The target was a cupin domain-containing protein with the sequence: MDSISLTQLADEQLAAARSSNSGRAAHTVHGGHDHPLRQTVIALAKGHELSEHHTPGETTLQVLRGHVRLATADDAWEGKTGDLLVVPRDRHGLQAIDDSVVMLTVLADS

The starting minibinder had the sequence: SMTEREIYLEMFEEKMRKSLTPDEKEEMLNLIQNQLQYAKKTGAPDEILSVLDDAKLLYLIFFGKEVKQ

This is the structural model for those sequences.
């Protein structure tokens, strides 16, 4: 039985993002070839973003810390610490309005 | 203790924190794709497949392009 502190991981990943050239960092919390459920913690320094993409399966985004904006061609959502979004399948990008940490949970399509 | 999978995956996570040129992103995409195809063709251990599948997802999240299988 393995466990991880998301609070501690969020601190570590945000520090890594702030010290990186890209302003971003990620850590795989749960994954692997034999697991359809995938969970990734992502830190973004203020003003940094992730490129637009389609999700590879059913996806939720939890804001662990900070303030983010998720946008598609036709819509946008802003979230803060404690908020959860069911992520649209359409192409979308994610921007950190403030230093932020999110967790993506993906049910990967086979 | 950390497994070989966790160590190898952390190396991918570290590489993806760097600012990459478009050419470097394409090189990494091709590397992951070619390694995944080779691993499947040769029946690689589940640990290797798991690292490559996780790297594929990280690449999509960070750079917005899907690694083809």
């Amino acid at each position: 039985m393995d466990s991880i502190s998301l609070t501690q991981l969020a601190d570590e990943q945000l520090a890594a993002a702030r010290s990186s050239n890209s302003g971003r960092a990620a850590h795989t919390v749960h994954g692997g070839h034999d697991h359809p459920l995938r969970q990734t913690v992502i830190a973004l320094a203020k003003g940094h973003e992730l490129s637009e993409h389609h999700t590879p399966g059913e996806t939720t985004l939890q804001v662990l810390r900070g303030h983010v904006r998720l946008a598609t061609a036709d819509d946008a959502w802003e979230g803060k610490t404690g908020d959860l979004l069911v992520v649209p399948r359409d192409r979308h990008g994610l921007q950190a309005i403030d230093d932020s940490v999110v967790m993506l949970t993906v049910l990967a399509d086979s | 203790s950390m497994t070989e999978r966790e160590i190898y995956l952390e190396m991918f996570e570290e590489k993806m924190r760097k600012s990459l040129t478009p050419d470097e992103k394409e090189e990494m995409l091709n590397l992951i794709q070619n390694q995944l195809q080779y691993a499947k063709k040769t029946g690689a251990p589940d640990e290797i497949l798991s690292v490559l599948d996780d790297a594929k997802l990280l690449y999509l999240i960070f750079f917005g392009k899907e690694v083809k299988q």

All structures and binding outcomes described here were computed, not measured.

Step 1 made the edits Leu49Glu and Ile61Phe in the binder's third helix. Leu49 had rested against target His33, and Ile61 against target Thr40, Ile42 and Leu104. The edited binder was predicted to engage the target more tightly than the starting design, and both edits were kept. Glu49 still touched target His33, while Phe61 met target Ile42, His53 and Leu104. The first helix lost contacts as binder Glu26 and Glu27 gained hydrogen bonds to target Asn21 and Ser22. Glutamate may have suited the neighbouring histidine, but neither edit was tested alone.

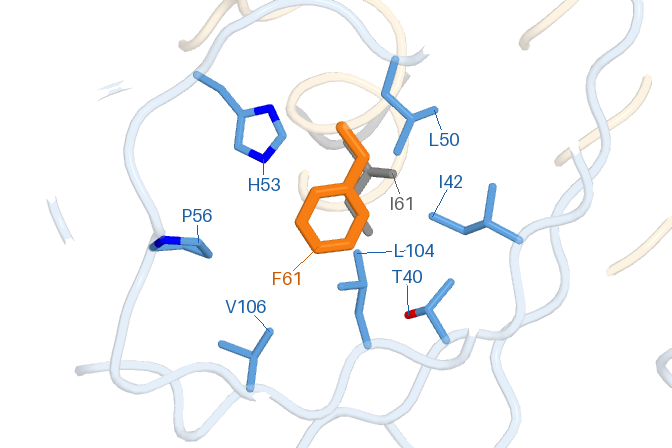
Ile61Phe beside target Thr40, Ile42, His53 and Leu104, with the old side chain gray, the new one orange and target residues blue. Throughout, dashed lines are the polar contacts of just the one model drawn; the text counts only contacts that most of the models share.

Step 2 introduced Leu58Phe and Leu60Val in the same helix. Leu58 had only grazed target Ala26, Thr28 and Thr40, whereas Leu60 had lain against target His53 and Pro56. According to the prediction, the pair made the binder worse at holding the target, and it was dropped. Phe58 reached target Ala26 and His27, but Val60 retained only target His53. The shorter valine's loss of the proline contact may have outweighed any gain from the ring.

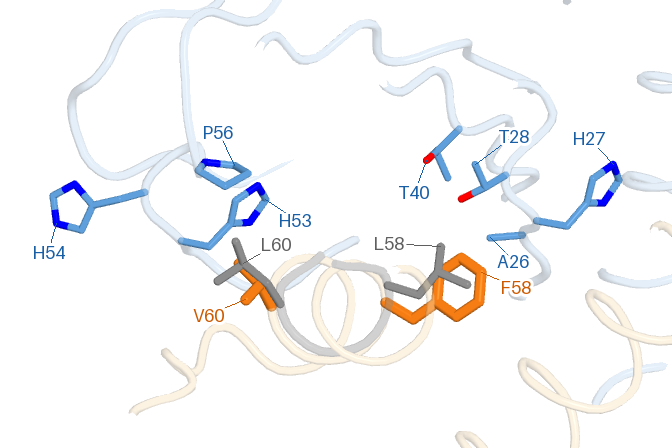
Leu58Phe and Leu60Val with target Ala26, His27, His53 and Pro56.

Step 3 concerned Tyr38Arg, in the second helix, and Asp53Thr, in the third. Tyr38 had touched target Ile4 and His27, and Asp53 had hydrogen-bonded to target His33. Relative to the best design so far, predicted affinity was greatly lowered, and neither edit was kept. The binder could not be placed reliably, leaving no contacts to explain the loss.

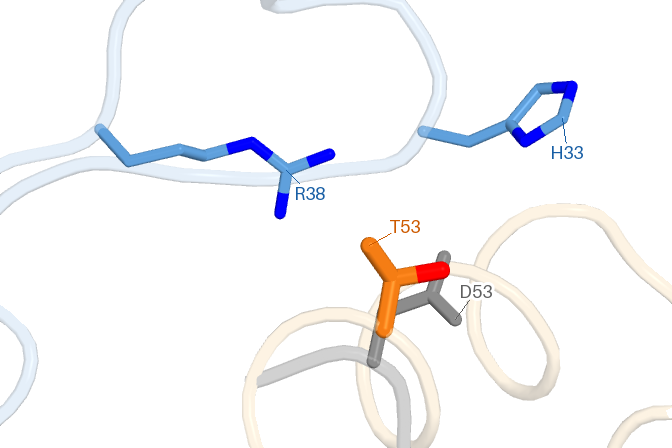
Asp53Thr near target His33 and Arg38.

Step 4 combined Gln33Glu, Asp54Met and Phe61Ile. Binder Gln33, in the second helix, had lacked a stable partner. Asp54 had touched target Thr28, hydrogen-bonded to the backbone of target Gly32 and formed a salt bridge with target Arg38, while Phe61 had met target Ile42, His53 and Leu104. Bearing these edits, the binder was predicted to bind far less strongly and was discarded. No dependable binding arrangement emerged, so the cause remained open.

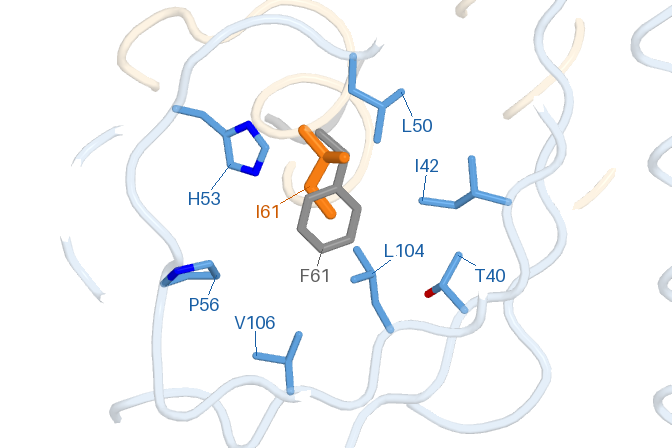
Phe61Ile among target Ile42, Leu50, His53 and Leu104.

Step 5 reversed two charges with Glu13Lys and Glu49Arg. Glu13, in the first helix, had by then no steady contact, and Glu49 had leaned on target His33. This binder was predicted to engage the target far less tightly than the best design so far and was set aside. Lys13 brushed target Ala26 and His27, and Arg49 hydrogen-bonded to target His33, but binder Glu26 and Glu27 lost their bonds to target Asn21 and Ser22. Added positive charge may have been unwelcome on a surface bearing arginines and histidines.

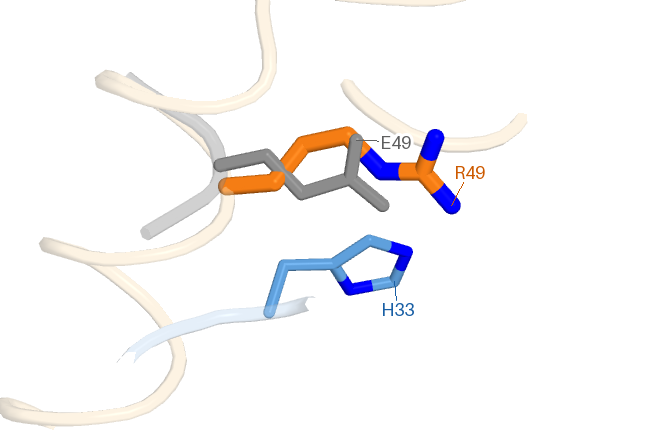
Glu49Arg beside target His33.

Step 6 paired Glu49Arg with Phe61Ile, replacing the glutamate at target His33 and the ring at target Ile42, His53 and Leu104. The prediction made this binder much worse at holding the target, and the edits were dropped. It adopted a different pose, with Arg49 skimming target Asn21 and Ile61 against target Ile42, Leu50, Pro56 and Leu104. The arginine, shared with step 5, was a plausible but unisolated cause.

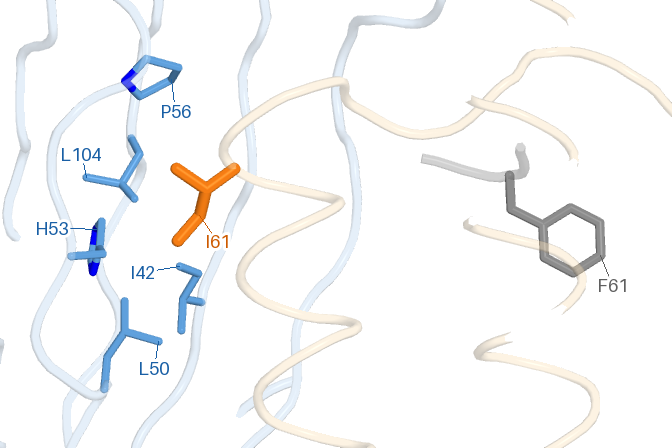
Phe61Ile with target Ile42, Leu50, Pro56 and Leu104, the earlier binder laid onto the variant's pose.

Step 7 brought Gln37Asn, Asp53Ser and Lys68Asn. Only Asp53 had held a steady partner, target His33; Gln37 lay in the second helix and Lys68 in the tail. Relative to the best design so far, computed affinity was raised, and all three edits were carried forward. Ser53 stayed against target His33 and hydrogen-bonded to target Arg38, while binder Tyr38 gained contact with target Val29. A small hydroxyl side chain may have fitted well between histidine and arginine, although the other edits could have contributed.

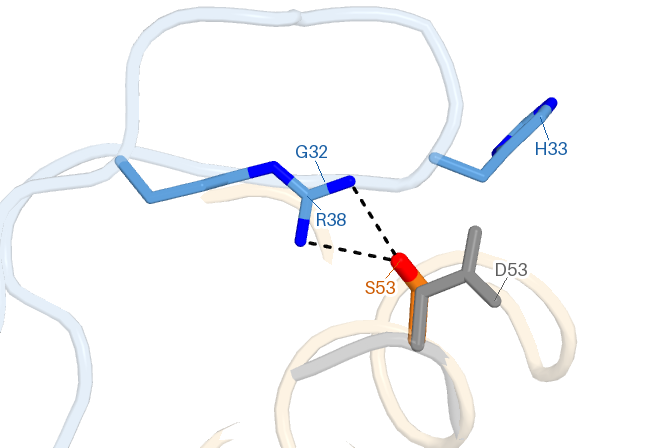
Asp53Ser with target Gly32, His33 and Arg38.

Step 8 applied Met11Leu, Asp54Met and Phe61Ile. Met11, in the first helix, had made no lasting contact. Asp54 had bonded to target Gly32 and Arg38, and Phe61 had touched target Thr40, Ile42, His53 and Leu104. With these edits, the binder was expected to bind far less strongly and was not retained. Met54 lay along target Thr28, Gly31, Gly32 and Arg38 without the former polar bonds, and Ile61 met target Leu50, His53 and Leu104. Binder Ser50 also lost its hydrogen bond to target His33, but no single change could be blamed.

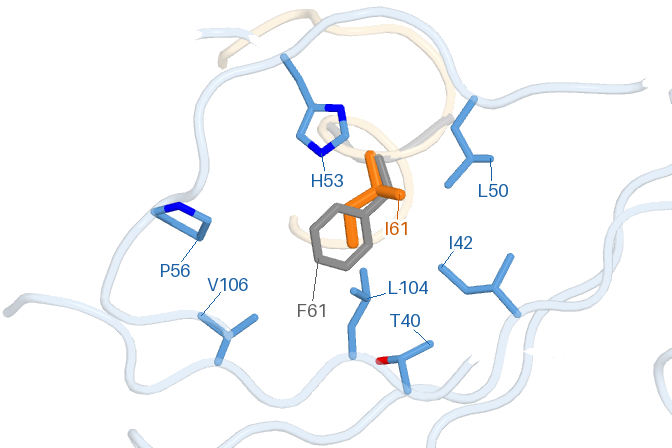
Phe61Ile near target Thr40, Leu50, His53 and Leu104.

Step 9 applied Met16Tyr, again with Asp54Met and Phe61Ile. Met16, in the first helix, had no regular partner, and the other two began with the same contacts as in step 8. The resulting binder was predicted to engage the target more tightly than the best design so far, and all three edits were kept. Met54 covered target Gly31, Gly32 and Arg38, Ile61 met target Leu50, His53 and Leu104, and binder Asn34 and Gln35 gained hydrogen bonds to target Thr28. Flexible methionine can lie close against glycines, yet step 8 had offered that too. The two variants differed only at binder positions 11 and 16, neither in steady contact with the target, so the difference was probably indirect, perhaps arising from how the helices sat together.

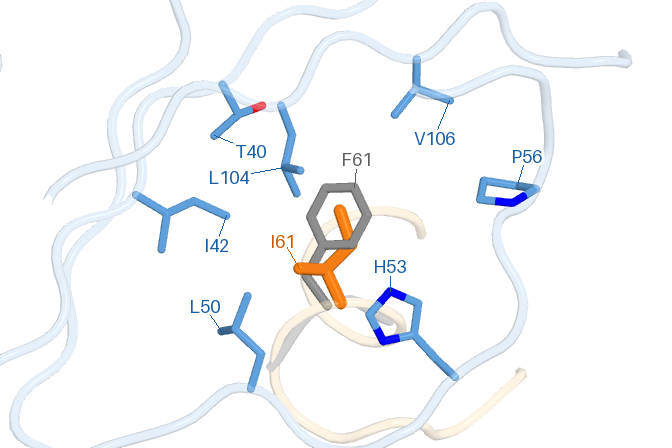
Phe61Ile alongside target Ile42, Leu50, His53 and Leu104.

Step 10 introduced Asn34Arg, Gln35Lys and Phe63Trp. In the second helix, Asn34 had hydrogen-bonded to target His27 and Thr28, and Gln35 to target Thr28; in the third, Phe63 had scarcely reached target Arg24 and Ser51. According to the prediction, the edits left the binder far worse at holding the target, and they were rejected. No trustworthy pose was found. Long cationic side chains may have been unable to reproduce the amides' hydrogen bonds.

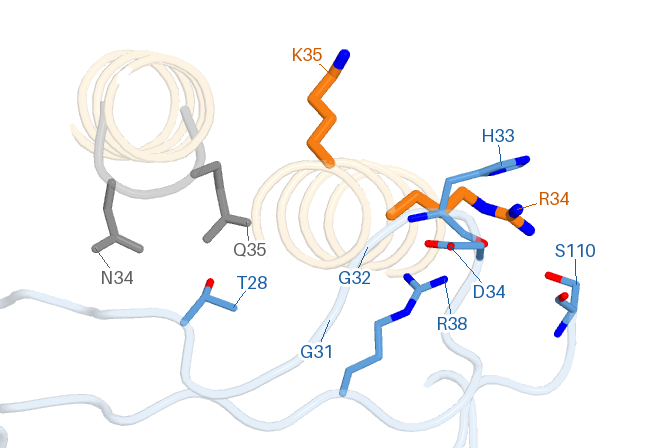
Asn34Arg and Gln35Lys near target Thr28, Gly31 and Arg38, the variant laid onto the earlier design's pose.

Step 11 involved Leu52Phe, Ser53Asp and Met54Asp in the third helix. Leu52 had no stable contact, Ser53 had bonded to target Arg38, and Met54 had covered target Gly31, Gly32 and Arg38. Against the best design so far, modelled affinity was sharply lowered, and the edits were discarded. Asp53 bonded to target His33 and formed a salt bridge with target Arg38, and Asp54 bonded to the backbone of target Gly32. However, binder Glu47 now sat near target Asp34. That repulsion and the lost methionine packing may have outweighed the new polar bonds.

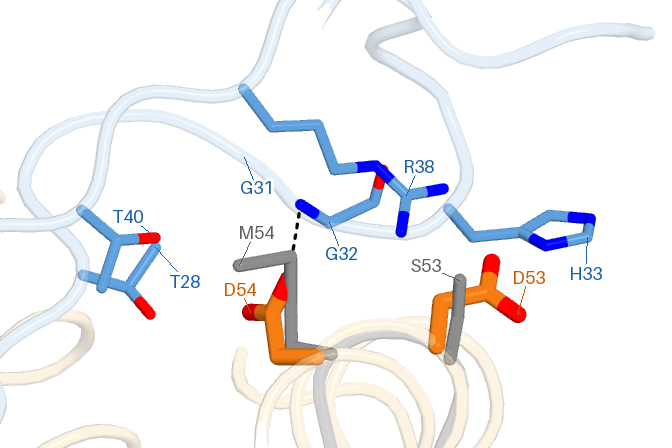
Ser53Asp and Met54Asp with target Gly31, Gly32, His33 and Arg38.

Step 12 made the edits Leu57Asp and Ile61Met. Leu57, also in the third helix, had rested on target Arg38 and Pro56, and Ile61 on target Leu50, His53 and Leu104. Bearing this pair, the binder was computed to bind much less strongly and was dropped. Its placement was uncertain. Burying a carboxylate where leucine had packed was probably costly, even beside an arginine.

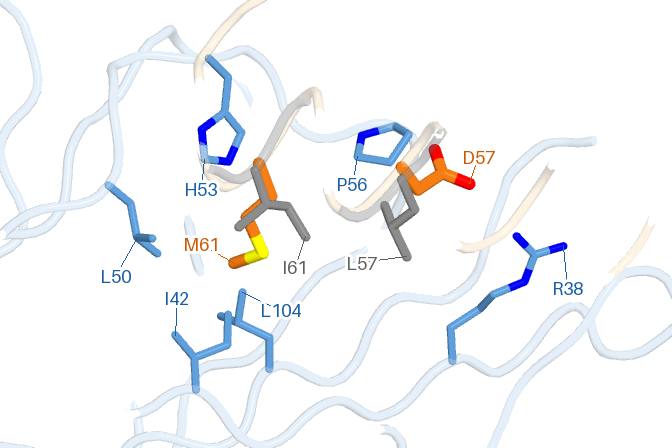
Leu57Asp and Ile61Met near target Arg38, Leu50, Pro56 and Leu104, the variant laid onto the earlier design's pose.

Step 13 combined Leu31Met, Leu57Trp and Phe62Gln. Leu31, in the second helix, had touched target Ala26, and Leu57 target Arg38 and Pro56. Phe62 had nestled among target Arg24, Ala26, Ile42 and Leu50, its backbone bonding to target Arg24 and Ser51. This binder was predicted to engage the target far less tightly than the best design so far and was not kept. No reliable complex was obtained. Glutamine may have filled the largely nonpolar site poorly, or tryptophan may have been too bulky.

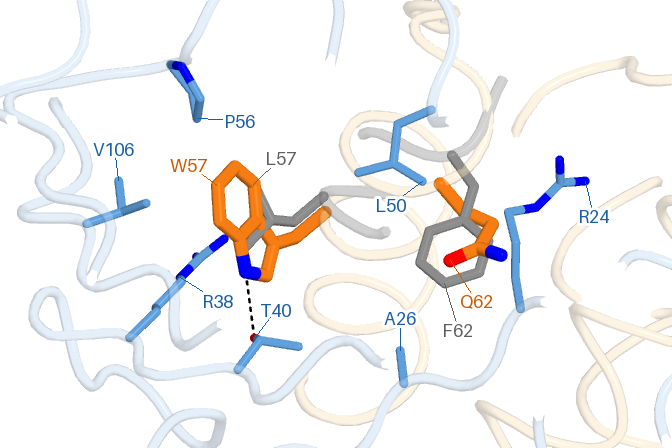
Phe62Gln and Leu57Trp with target Arg24, Ala26, Arg38, Leu50 and Pro56.

Step 14 introduced Glu49Arg, Met54Asp and Phe63Ile. Glu49 had touched target His33, Met54 had lain over target Gly31, Gly32 and Arg38, and Phe63 had grazed target Arg24 and Ser51. In the prediction, these edits made the binder far worse at holding the target, and none was retained. Arg49 stayed on target His33, Asp54 regained the salt bridge to target Arg38, and the Ile63 backbone bonded to target Ser51. The pose shifted, however, and binder Glu26 and Glu27 lost their bonds to target Asn21 and Ser22. The same loss in step 5 suggested a role for the arginine.

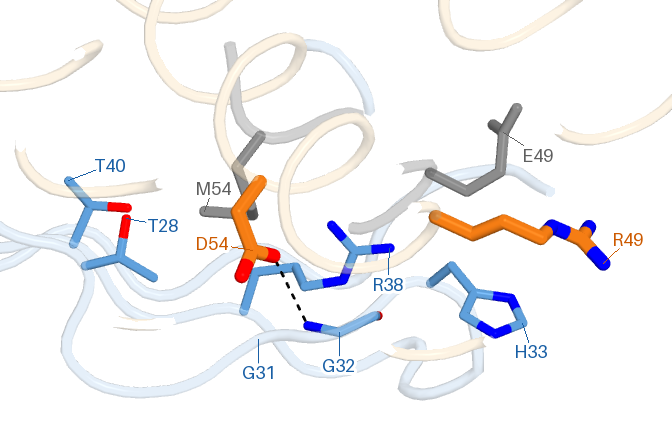
Met54Asp and Glu49Arg beside target Gly31, Gly32, His33 and Arg38.

Step 15 concerned Glu27Tyr, Leu57Trp and Ile61His. Glu27, in the second helix, had hydrogen-bonded to target Ser22 and formed a salt bridge with target Arg24. Leu57 had met target Arg38 and Pro56, and Ile61 target Leu50, His53 and Leu104. Relative to the best design so far, predicted affinity was greatly lowered, and the edits were abandoned. Without a credible pose, lost charge pairing and crowding by the rings remained only possible explanations.

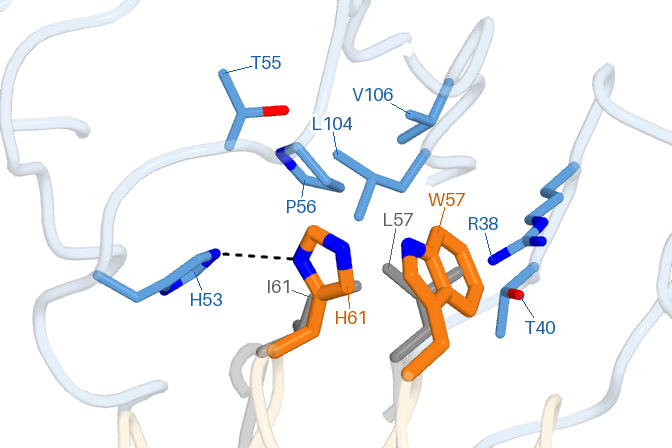
Ile61His and Leu57Trp with target Arg38, His53, Pro56 and Leu104.

Step 16 altered the second helix with Glu26Arg, Glu27Asp and Leu31Phe. Glu26 had bonded to target Asn21, Glu27 to target Ser22 and Arg24, and Leu31 had touched target Ala26. Carrying these edits, the binder was expected to bind far less strongly and was discarded. Its position on the target was unresolved. A reversed charge, a shorter acid and a larger hydrophobic group could each have disturbed this patch.

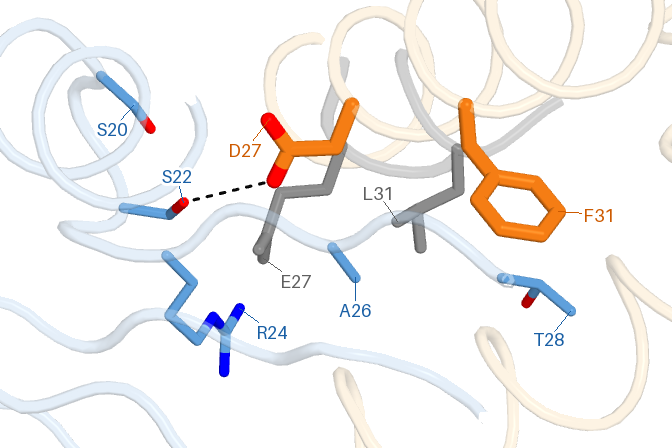
Glu27Asp and Leu31Phe near target Ser22, Arg24 and Ala26.

The best design overall came from step 9 and was predicted to bind far better than the start. It carried Met16Tyr, Gln37Asn, Leu49Glu, Asp53Ser, Asp54Met and Lys68Asn, with position 61 back at isoleucine.

Its sequence was: SMTEREIYLEMFEEKYRKSLTPDEKEEMLNLIQNQLNYAKKTGAPDEIESVLSMAKLLYLIFFGKEVNQ

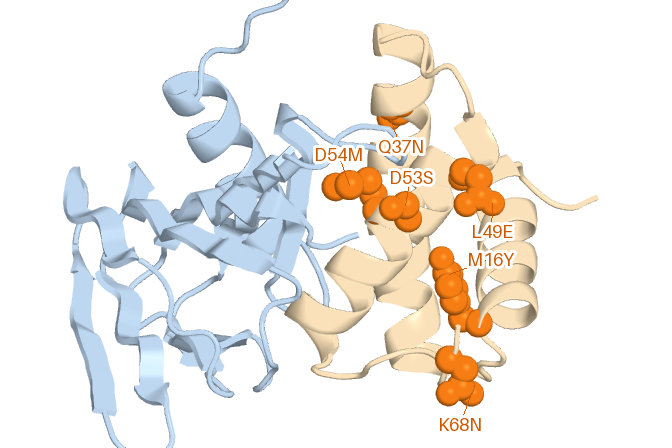
The final complex, with the target pale blue, the binder pale orange and side chains that differ from the start as orange spheres.

The predictions favored a binder that met this target with two helices. On the third, they favored hydrophobic side chains: Leu57 and Leu60 around target Pro56, Ile61 against target Leu50, His53 and Leu104, and Phe62 among target Arg24, Ala26, Ile42 and Leu50. Phenylalanine was also accommodated at position 61. Near target Gly31 to His33 and Arg38, the preferred combination was binder Glu49, small polar Ser50 and Ser53, and Met54, although the methionine's showing depended on the accompanying edits. The second helix supplied acidic Glu26 and Glu27 for target Asn21, Ser22 and Arg24, and the amides Asn34 and Gln35 for target His27 and Thr28, with binder Leu31 and Tyr38 packed along the same strand.

The predictions disfavored designs with arginine at binder position 49, added positive charge on the second helix, aspartate or tryptophan at 57, valine at 60, or polar replacements at 61 and 62. Because every edit came with others, these preferences applied most securely to the combinations tried.